Engineer: The target is ribosomal RNA small subunit methyltransferase C from Gammaproteobacteria, possibly a single domain of it: MSAFTPASEVLLRHSDDFEESRILFAGDMQDDLPARFDCAESRAHTQYYHHWQVLSRQMGERARFSLVAEQSDIADCDTLIYYWPKNKPEAQFQLMNLLSLLPVGCDIFVVGENRSGVRSAEQMLEGYAPLNKVDSARRCGLYHGRLEKTDNV

The starting design is an 89-residue minibinder: MMSEEARRLFEELVDLADEIRRNEIEILLRLEEEGDEEAAERILKIFEELHEAAFKIFQRFGEYSEAEREEIIAILKELLEIVKEARRR

Modelled complex:
Amino acid sequence: MSAFTPASEVLLRHSDDFEESRILFAGDMQDDLPARFDCAESRAHTQYYHHWQVLSRQMGERARFSLVAEQSDIADCDTLIYYWPKNKPEAQFQLMNLLSLLPVGCDIFVVGENRSGVRSAEQMLEGYAPLNKVDSARRCGLYHGRLEKTDNV
Amino acid sequence: MMSEEARRLFEELVDLADEIRRNEIEILLRLEEEGDEEAAERILKIFEELHEAAFKIFQRFGEYSEAEREEIIAILKELLEIVKEARRR
Repeated sequence: MSAFTPASEVLLRHSDDFEESRILFAGDMQDDLPARFDCAESRAHTQYYHHWQVLSRQMGERARFSLVAEQSDIADCDTLIYYWPKNKPEAQFQLMNLLSLLPVGCDIFVVGENRSGVRSAEQMLEGYAPLNKVDSARRCGLYHGRLEKTDNV
Repeated sequence: MMSEEARRLFEELVDLADEIRRNEIEILLRLEEEGDEEAAERILKIFEELHEAAFKIFQRFGEYSEAEREEIIAILKELLEIVKEARRR
């Protein structure tokens, strides 16, 4: 089994917190942790065929490949774990779509490398899900907040 | 069942599609920022159709001839230039 990325290793430090969570994974998913994460149920959404190809082997129809997510892709998820990409417009587009579909009160986690600018997530989401940094390791940051408003605010 | 050469072309195809996707996202964000919601909705539908077509091509890439595979790559290179130009406007 391959080693996980630094961002995924940070998530694994908190795995006990997610055992009952119904998680949507999205963003720059560079490994197969979304398919293997210990939680009640996982789903994934990606715009990139490479990501979908890797994840669908284990997740089947719970991994979706499309430009925008739809409500059926979210199902009854109560948690978003978003891997921060290097391309900020990509994050903006993806998050505005996903946050519009997720219920108020949903837990929002953003994880990524410091060099990819993961700190920008706090400003980007401050009107929707104010984030706080809850872990820093392996040159990555992990941020958490709760969705307070839809992206239509 | 693809040959090694076909696999190399497949990787190039997917890389081109990923880059096209990034440009499409920027175009959509610009249209939304400009407040042209009808144009953004129409363009989104076009990009979704292109995405679906690309998926079918990805799934069947091994079934094409080598000449067809190279033509598909050339078409995506042309499409990439088109979306880059549209993004810049």

Where do they meet?

Analyst: Binder helix 1 runs from target Y49 and H50, past Q47 and Y48, to P89, E90, Q92 and F93. Helix 2 covers target Y49, W52, strand residue F65 and loop residues S66 and L67. All structures here are computed, and each outcome is judged from the modelled interface rather than measured.

Engineer: Each step edits the parent sequence, meaning the best design so far. What does I25T do?

Analyst: It is predicted to be deleterious. Binder I25, in helix 1, rests against target F93, whereas the variant cannot be placed reliably. Smaller, polar threonine probably covers that ring poorly. The parent sequence stays.

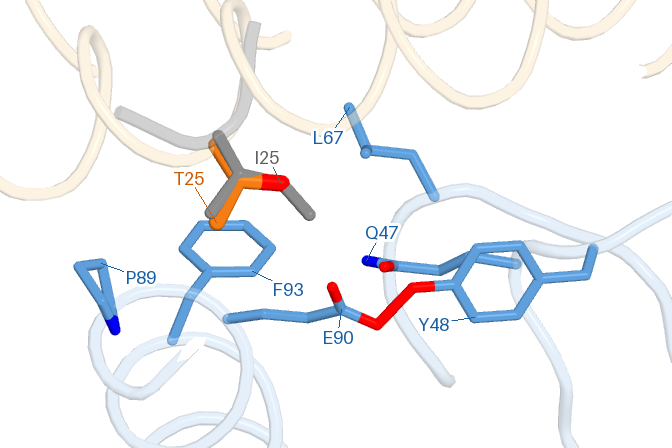
I25T near target P89, E90 and F93, with the old side chain gray, the new one orange and target residues blue. In every panel, a dashed line is a polar contact in that particular model; the text counts only contacts that most of the models share.

Engineer: What about E11L, F55L and F58D?

Analyst: The trio is predicted to be strongly deleterious and is dropped. Binder E11 has no regular partner, but both helix 2 phenylalanines touch target Y49 and F65, and F55 also reaches W52. The variant's docking is uncertain. Aspartate among aromatic rings is a plausible cause, though it isn't isolated.

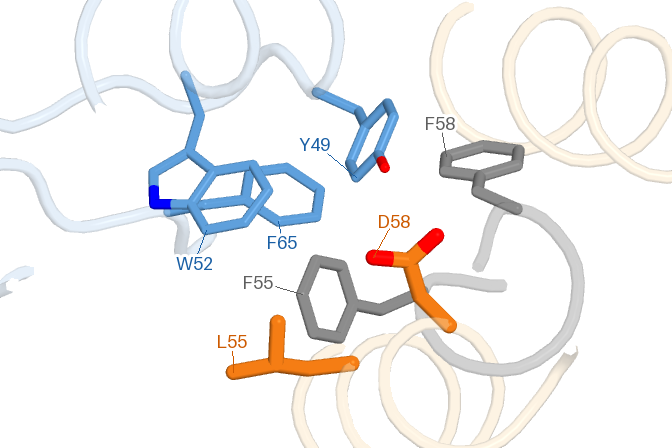
F55L and F58D beside target Y49, W52 and F65.

Engineer: And R22E, in helix 1?

Analyst: Strongly deleterious is the prediction, so arginine stays. Binder R22 forms a salt bridge with target E90, and with glutamate no dependable pose emerges. Attraction has probably turned into repulsion.

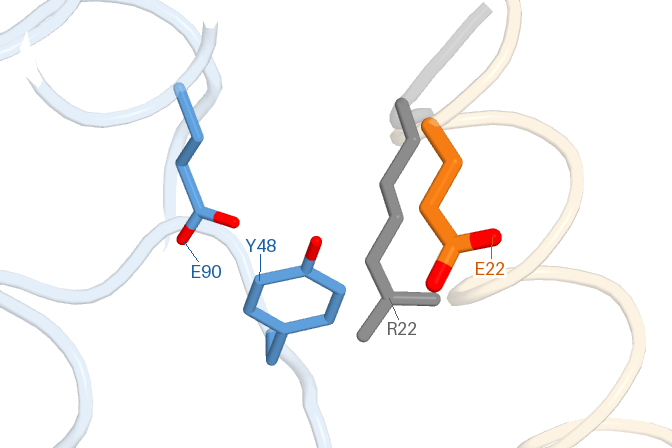
R22E with target Y48 and E90.

Engineer: How do R21D, L29Y and L44M fare?

Analyst: They are predicted to be strongly deleterious and are discarded. Binder R21 lies along target Q47, Y48 and L67, binder L29 meets target P89 and Q92, and binder L44 touches target L67. Without a trustworthy pose for the variant, the blame can't be divided.

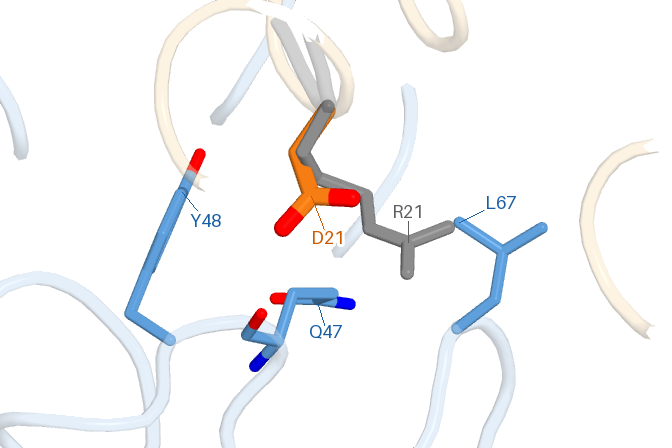
R21D, laid onto the earlier design's pose, near target Q47, Y48 and L67.

Engineer: What happens with E32Y, F55K and F58M?

Analyst: This step is predicted to be strongly beneficial, and all three edits enter the parent sequence. Binder position 32, previously unengaged, now grazes target F93. K55 keeps target W52 and F65 but releases Y49, while M58 keeps Y49 and releases F65. Binder E48 gains a hydrogen bond to the target's V68 backbone. Flexible chains may fit these rings more easily, but no single edit can take the credit.

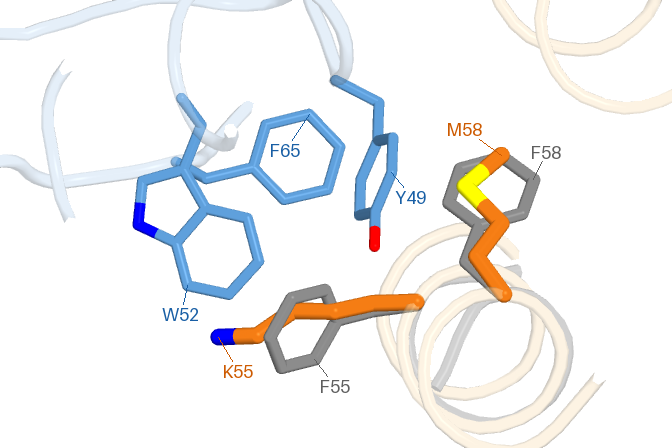
F55K and F58M against target Y49, W52 and F65.

Engineer: Now E33N, E52R and M58N?

Analyst: The set is predicted to be deleterious and isn't kept. Binder E33's hydrogen bond to target Q92 fades to a glancing touch, and binder position 52 remains unengaged. N58 still meets target Y49, though with less nonpolar surface to offer. Binder V14 and E26 also lose target Y49 and P89, respectively.

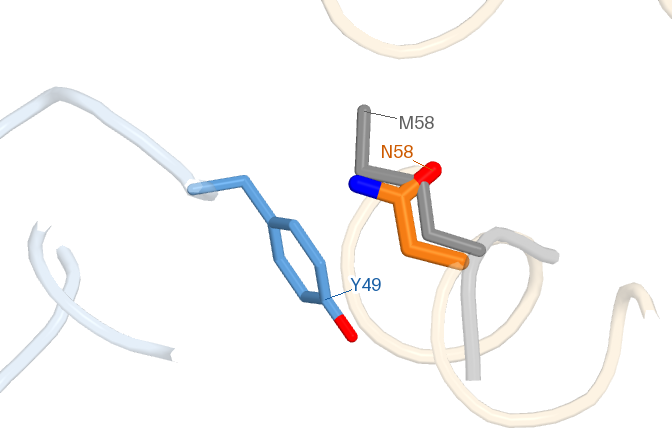
M58N next to target Y49.

Engineer: What do R21H, Y32N and E48D give?

Analyst: A strongly deleterious result is predicted, so none is retained. Binder R21's packing gives way to H21 merely brushing target Q47, Y48 and F65, and N32 loses target F93. Binder E48 hydrogen-bonds to the backbone of target L67 and V68, whereas D48 loses those bonds and sits near target E70. Shorter reach and like-charge repulsion may both contribute.

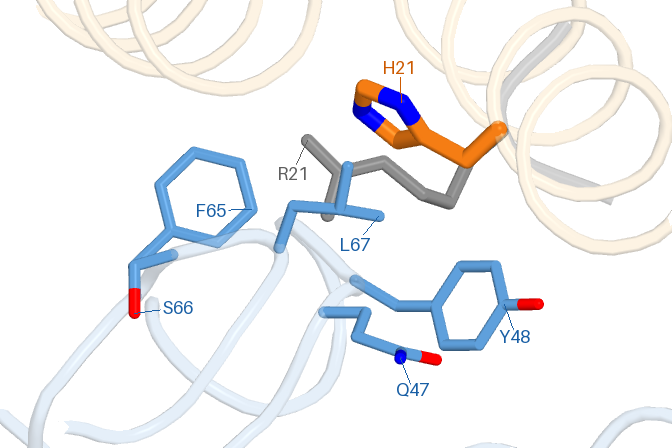
R21H near target Q47, Y48, F65 and L67.

Engineer: What about E52M alone?

Analyst: It is predicted to be neutral. Neither side chain at this helix 2 position engages the target steadily, which probably explains the indifference. The binder keeps E52.

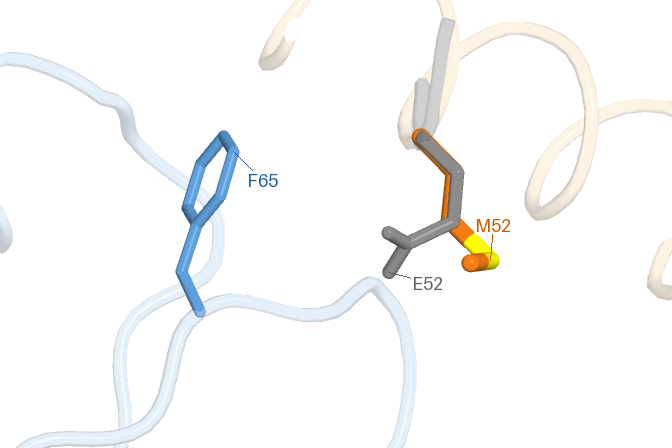
E52M with target F65.

Engineer: And reversing a charge with K55E?

Analyst: The prediction is neutral, and lysine stays. Binder K55 leans on target W52 and F65, which glutamate only skims. Binder E48 loses its bond to target V68, but binder D18 and E26 gain hydrogen bonds to the target's H50 backbone and N87, perhaps compensating. Positive charge seems dispensable here.

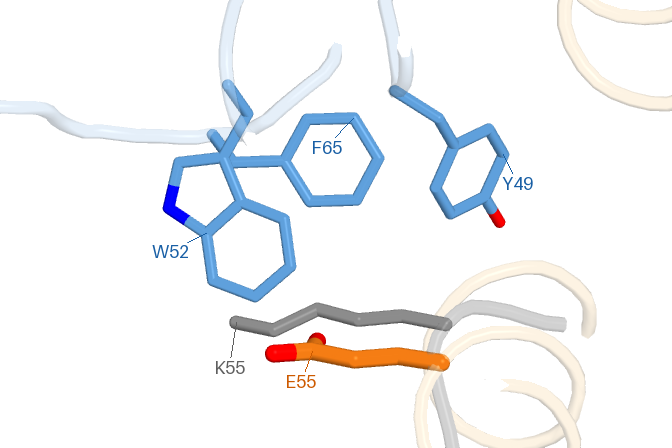
K55E beside target Y49, W52 and F65.

Engineer: What does E48K do?

Analyst: It is predicted to be strongly beneficial and joins the parent sequence. In helix 2, lysine gives up glutamate's backbone bonds to target L67 and V68, but lies against V68 and forms a salt bridge with target E70. Complementing that acid is the likely gain, consistent with aspartate's awkward placement there. Binder E11 also gains a hydrogen bond to target H50.

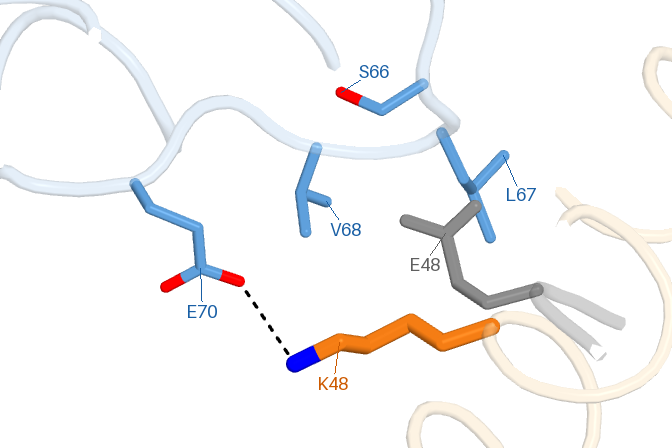
E48K near target L67, V68 and E70.

Engineer: How about R21Q, H51R and, in binder helix 3, A67E?

Analyst: Together they are predicted to be strongly deleterious and are set aside. Binder R21 bonds to the target's Q47 backbone and pairs with E90, a salt bridge glutamine cannot make. Binder H51 covers target F65, S66 and L67, while binder A67 has no steady partner. The variant's placement is unreliable, leaving the cause uncertain.

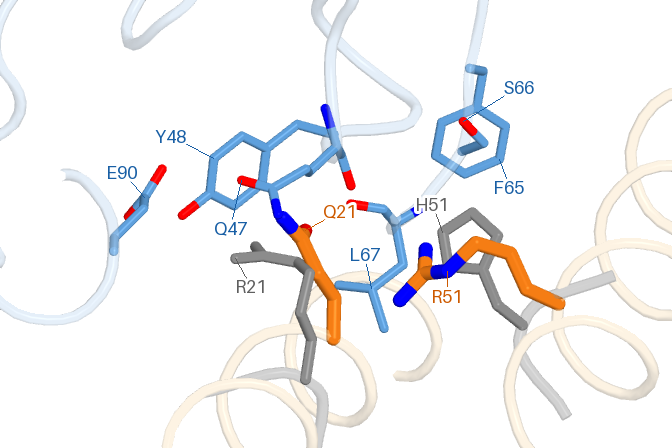
R21Q and H51R among target Q47, Y48, F65, L67 and E90.

Engineer: What comes of R7E, A40F and H51F?

Analyst: This step is predicted to be beneficial, and all three are carried forward. Binder positions 7 and 40 make no steady target contact before or after. F51 loses histidine's bond to the target's L67 backbone, but keeps F65, S66 and L67 and adds Q47. A nonpolar ring plausibly suits this patch, although the other edits could matter indirectly.

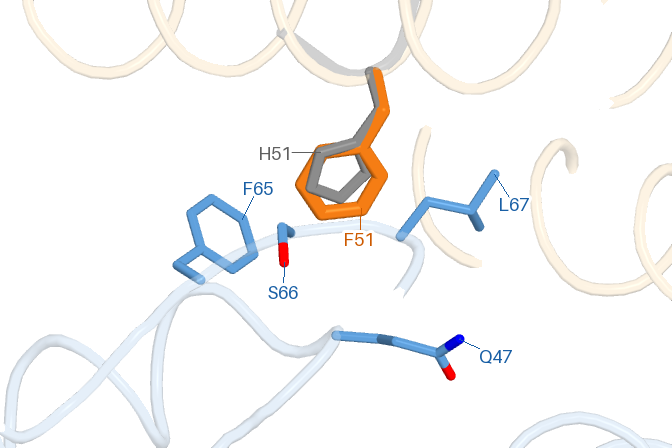
H51F against target Q47, F65, S66 and L67.

Engineer: And I25K, M58Y and Q59E?

Analyst: They are predicted to be deleterious, so the parent sequence stands. Binder K25 keeps target F93 and trades P89 for a hydrogen bond to Q47 and a salt bridge with E90. Meanwhile binder R21 loses its bonds to target Q47 and Y48, suggesting that lysine displaces it. Binder Y58 touches target Y49 and F65 as methionine does, while E59 loses glutamine's contact with target W52.

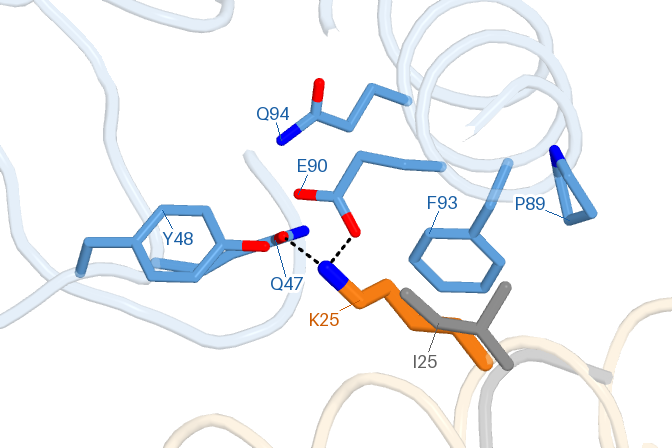
I25K near target Q47, P89, E90 and F93.

Engineer: What does Y32L change?

Analyst: It is predicted to be neutral, and tyrosine remains. Binder Y32 now reaches target M96 and N152, while leucine touches only M96. The ring and its N152 contact appear optional.

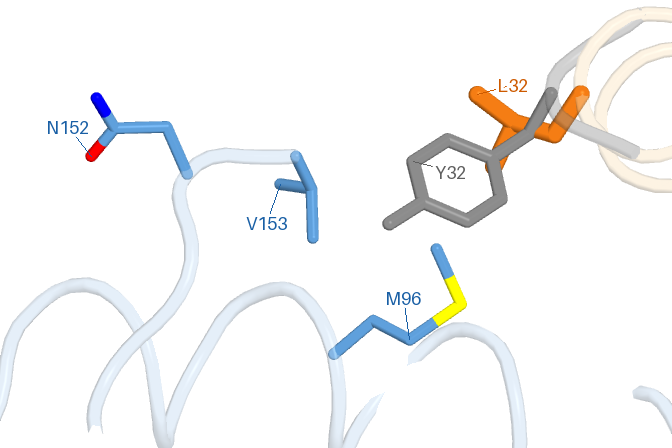
Y32L beside target M96, N152 and V153.

Engineer: What about F10K, L28F and Q59M?

Analyst: The combination is predicted to be neutral and isn't adopted. Binder K10 still rests on target Y49 and adds a hydrogen bond to it. Binder F28 retains target F93, and binder M59 retains target W52. Each replacement keeps its partner, and small gains and losses elsewhere may cancel.

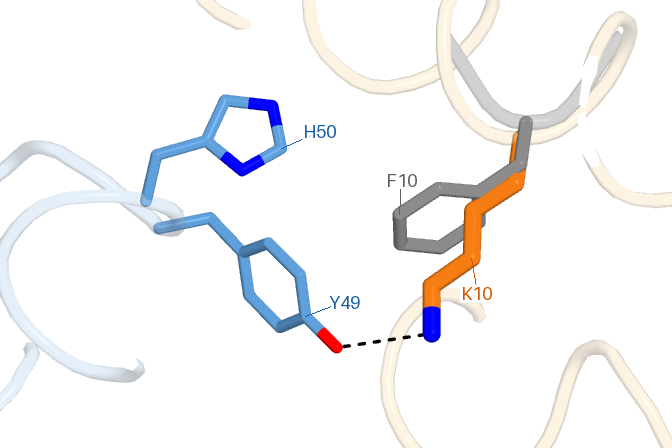
F10K with target Y49 and H50.

Engineer: And F10S, R21L and K55F?

Analyst: This step is predicted to be deleterious and is dropped. Binder S10 no longer reaches target Y49. Binder L21 still touches target Q47 and Y48, but loses arginine's hydrogen bonds and its L67 contact. Binder F55 regains target Y49 while losing lysine's bond to the F65 backbone. The missing hydrogen bonds may matter, but the edits aren't separated.

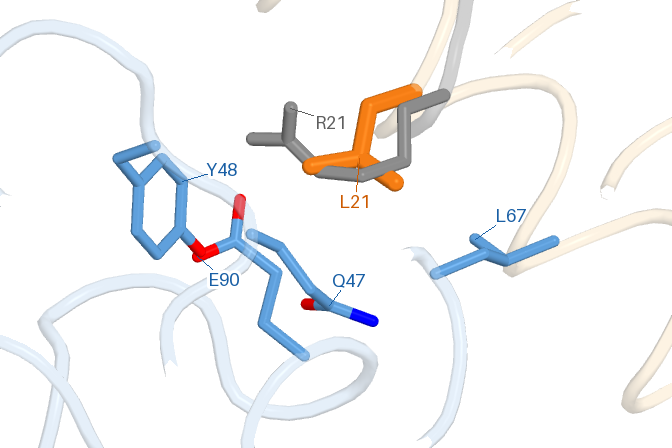
R21L near target Q47, Y48, L67 and E90.

Engineer: Which design is best overall?

Analyst: The one carrying R7E, E32Y, A40F, E48K, H51F, F55K and F58M. It has a confidently modelled interface and is predicted to be a large improvement on the start: MMSEEAERLFEELVDLADEIRRNEIEILLRLYEEGDEEAFERILKIFKELFEAAKKIMQRFGEYSEAEREEIIAILKELLEIVKEARRR

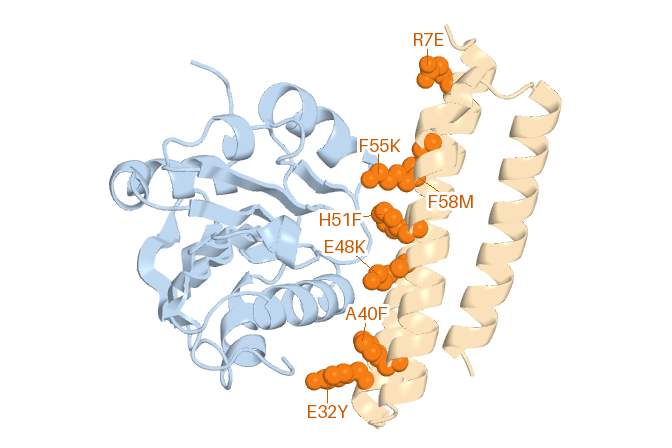
The whole final complex, with the target pale blue, the binder pale orange and side chains that differ from the start as orange spheres.

Engineer: So what does this target want from a binder?

Analyst: The predictions favor a long, positive side chain at binder position 48, facing target E70, and nonpolar isoleucine at 25, against target P89 and F93. They also favor arginine over glutamate at 22, which starts out paired with target E90. Single edits support each of these.

Grouped edits give weaker support for arginine at binder position 21, bonding to target Q47 and Y48, phenylalanine at 51 over target F65 to L67, and methionine at 58 against target Y49 and F65. Binder positions 10, 28, 32, 55 and 59 look more tolerant, generally taking side chains large enough to reach their target partners.

The predictions disfavor acids facing target E70 or E90, and short polar replacements at binder positions 21, 25 and 58. A new salt bridge may also bring no net gain when a neighbor loses its hydrogen bonds.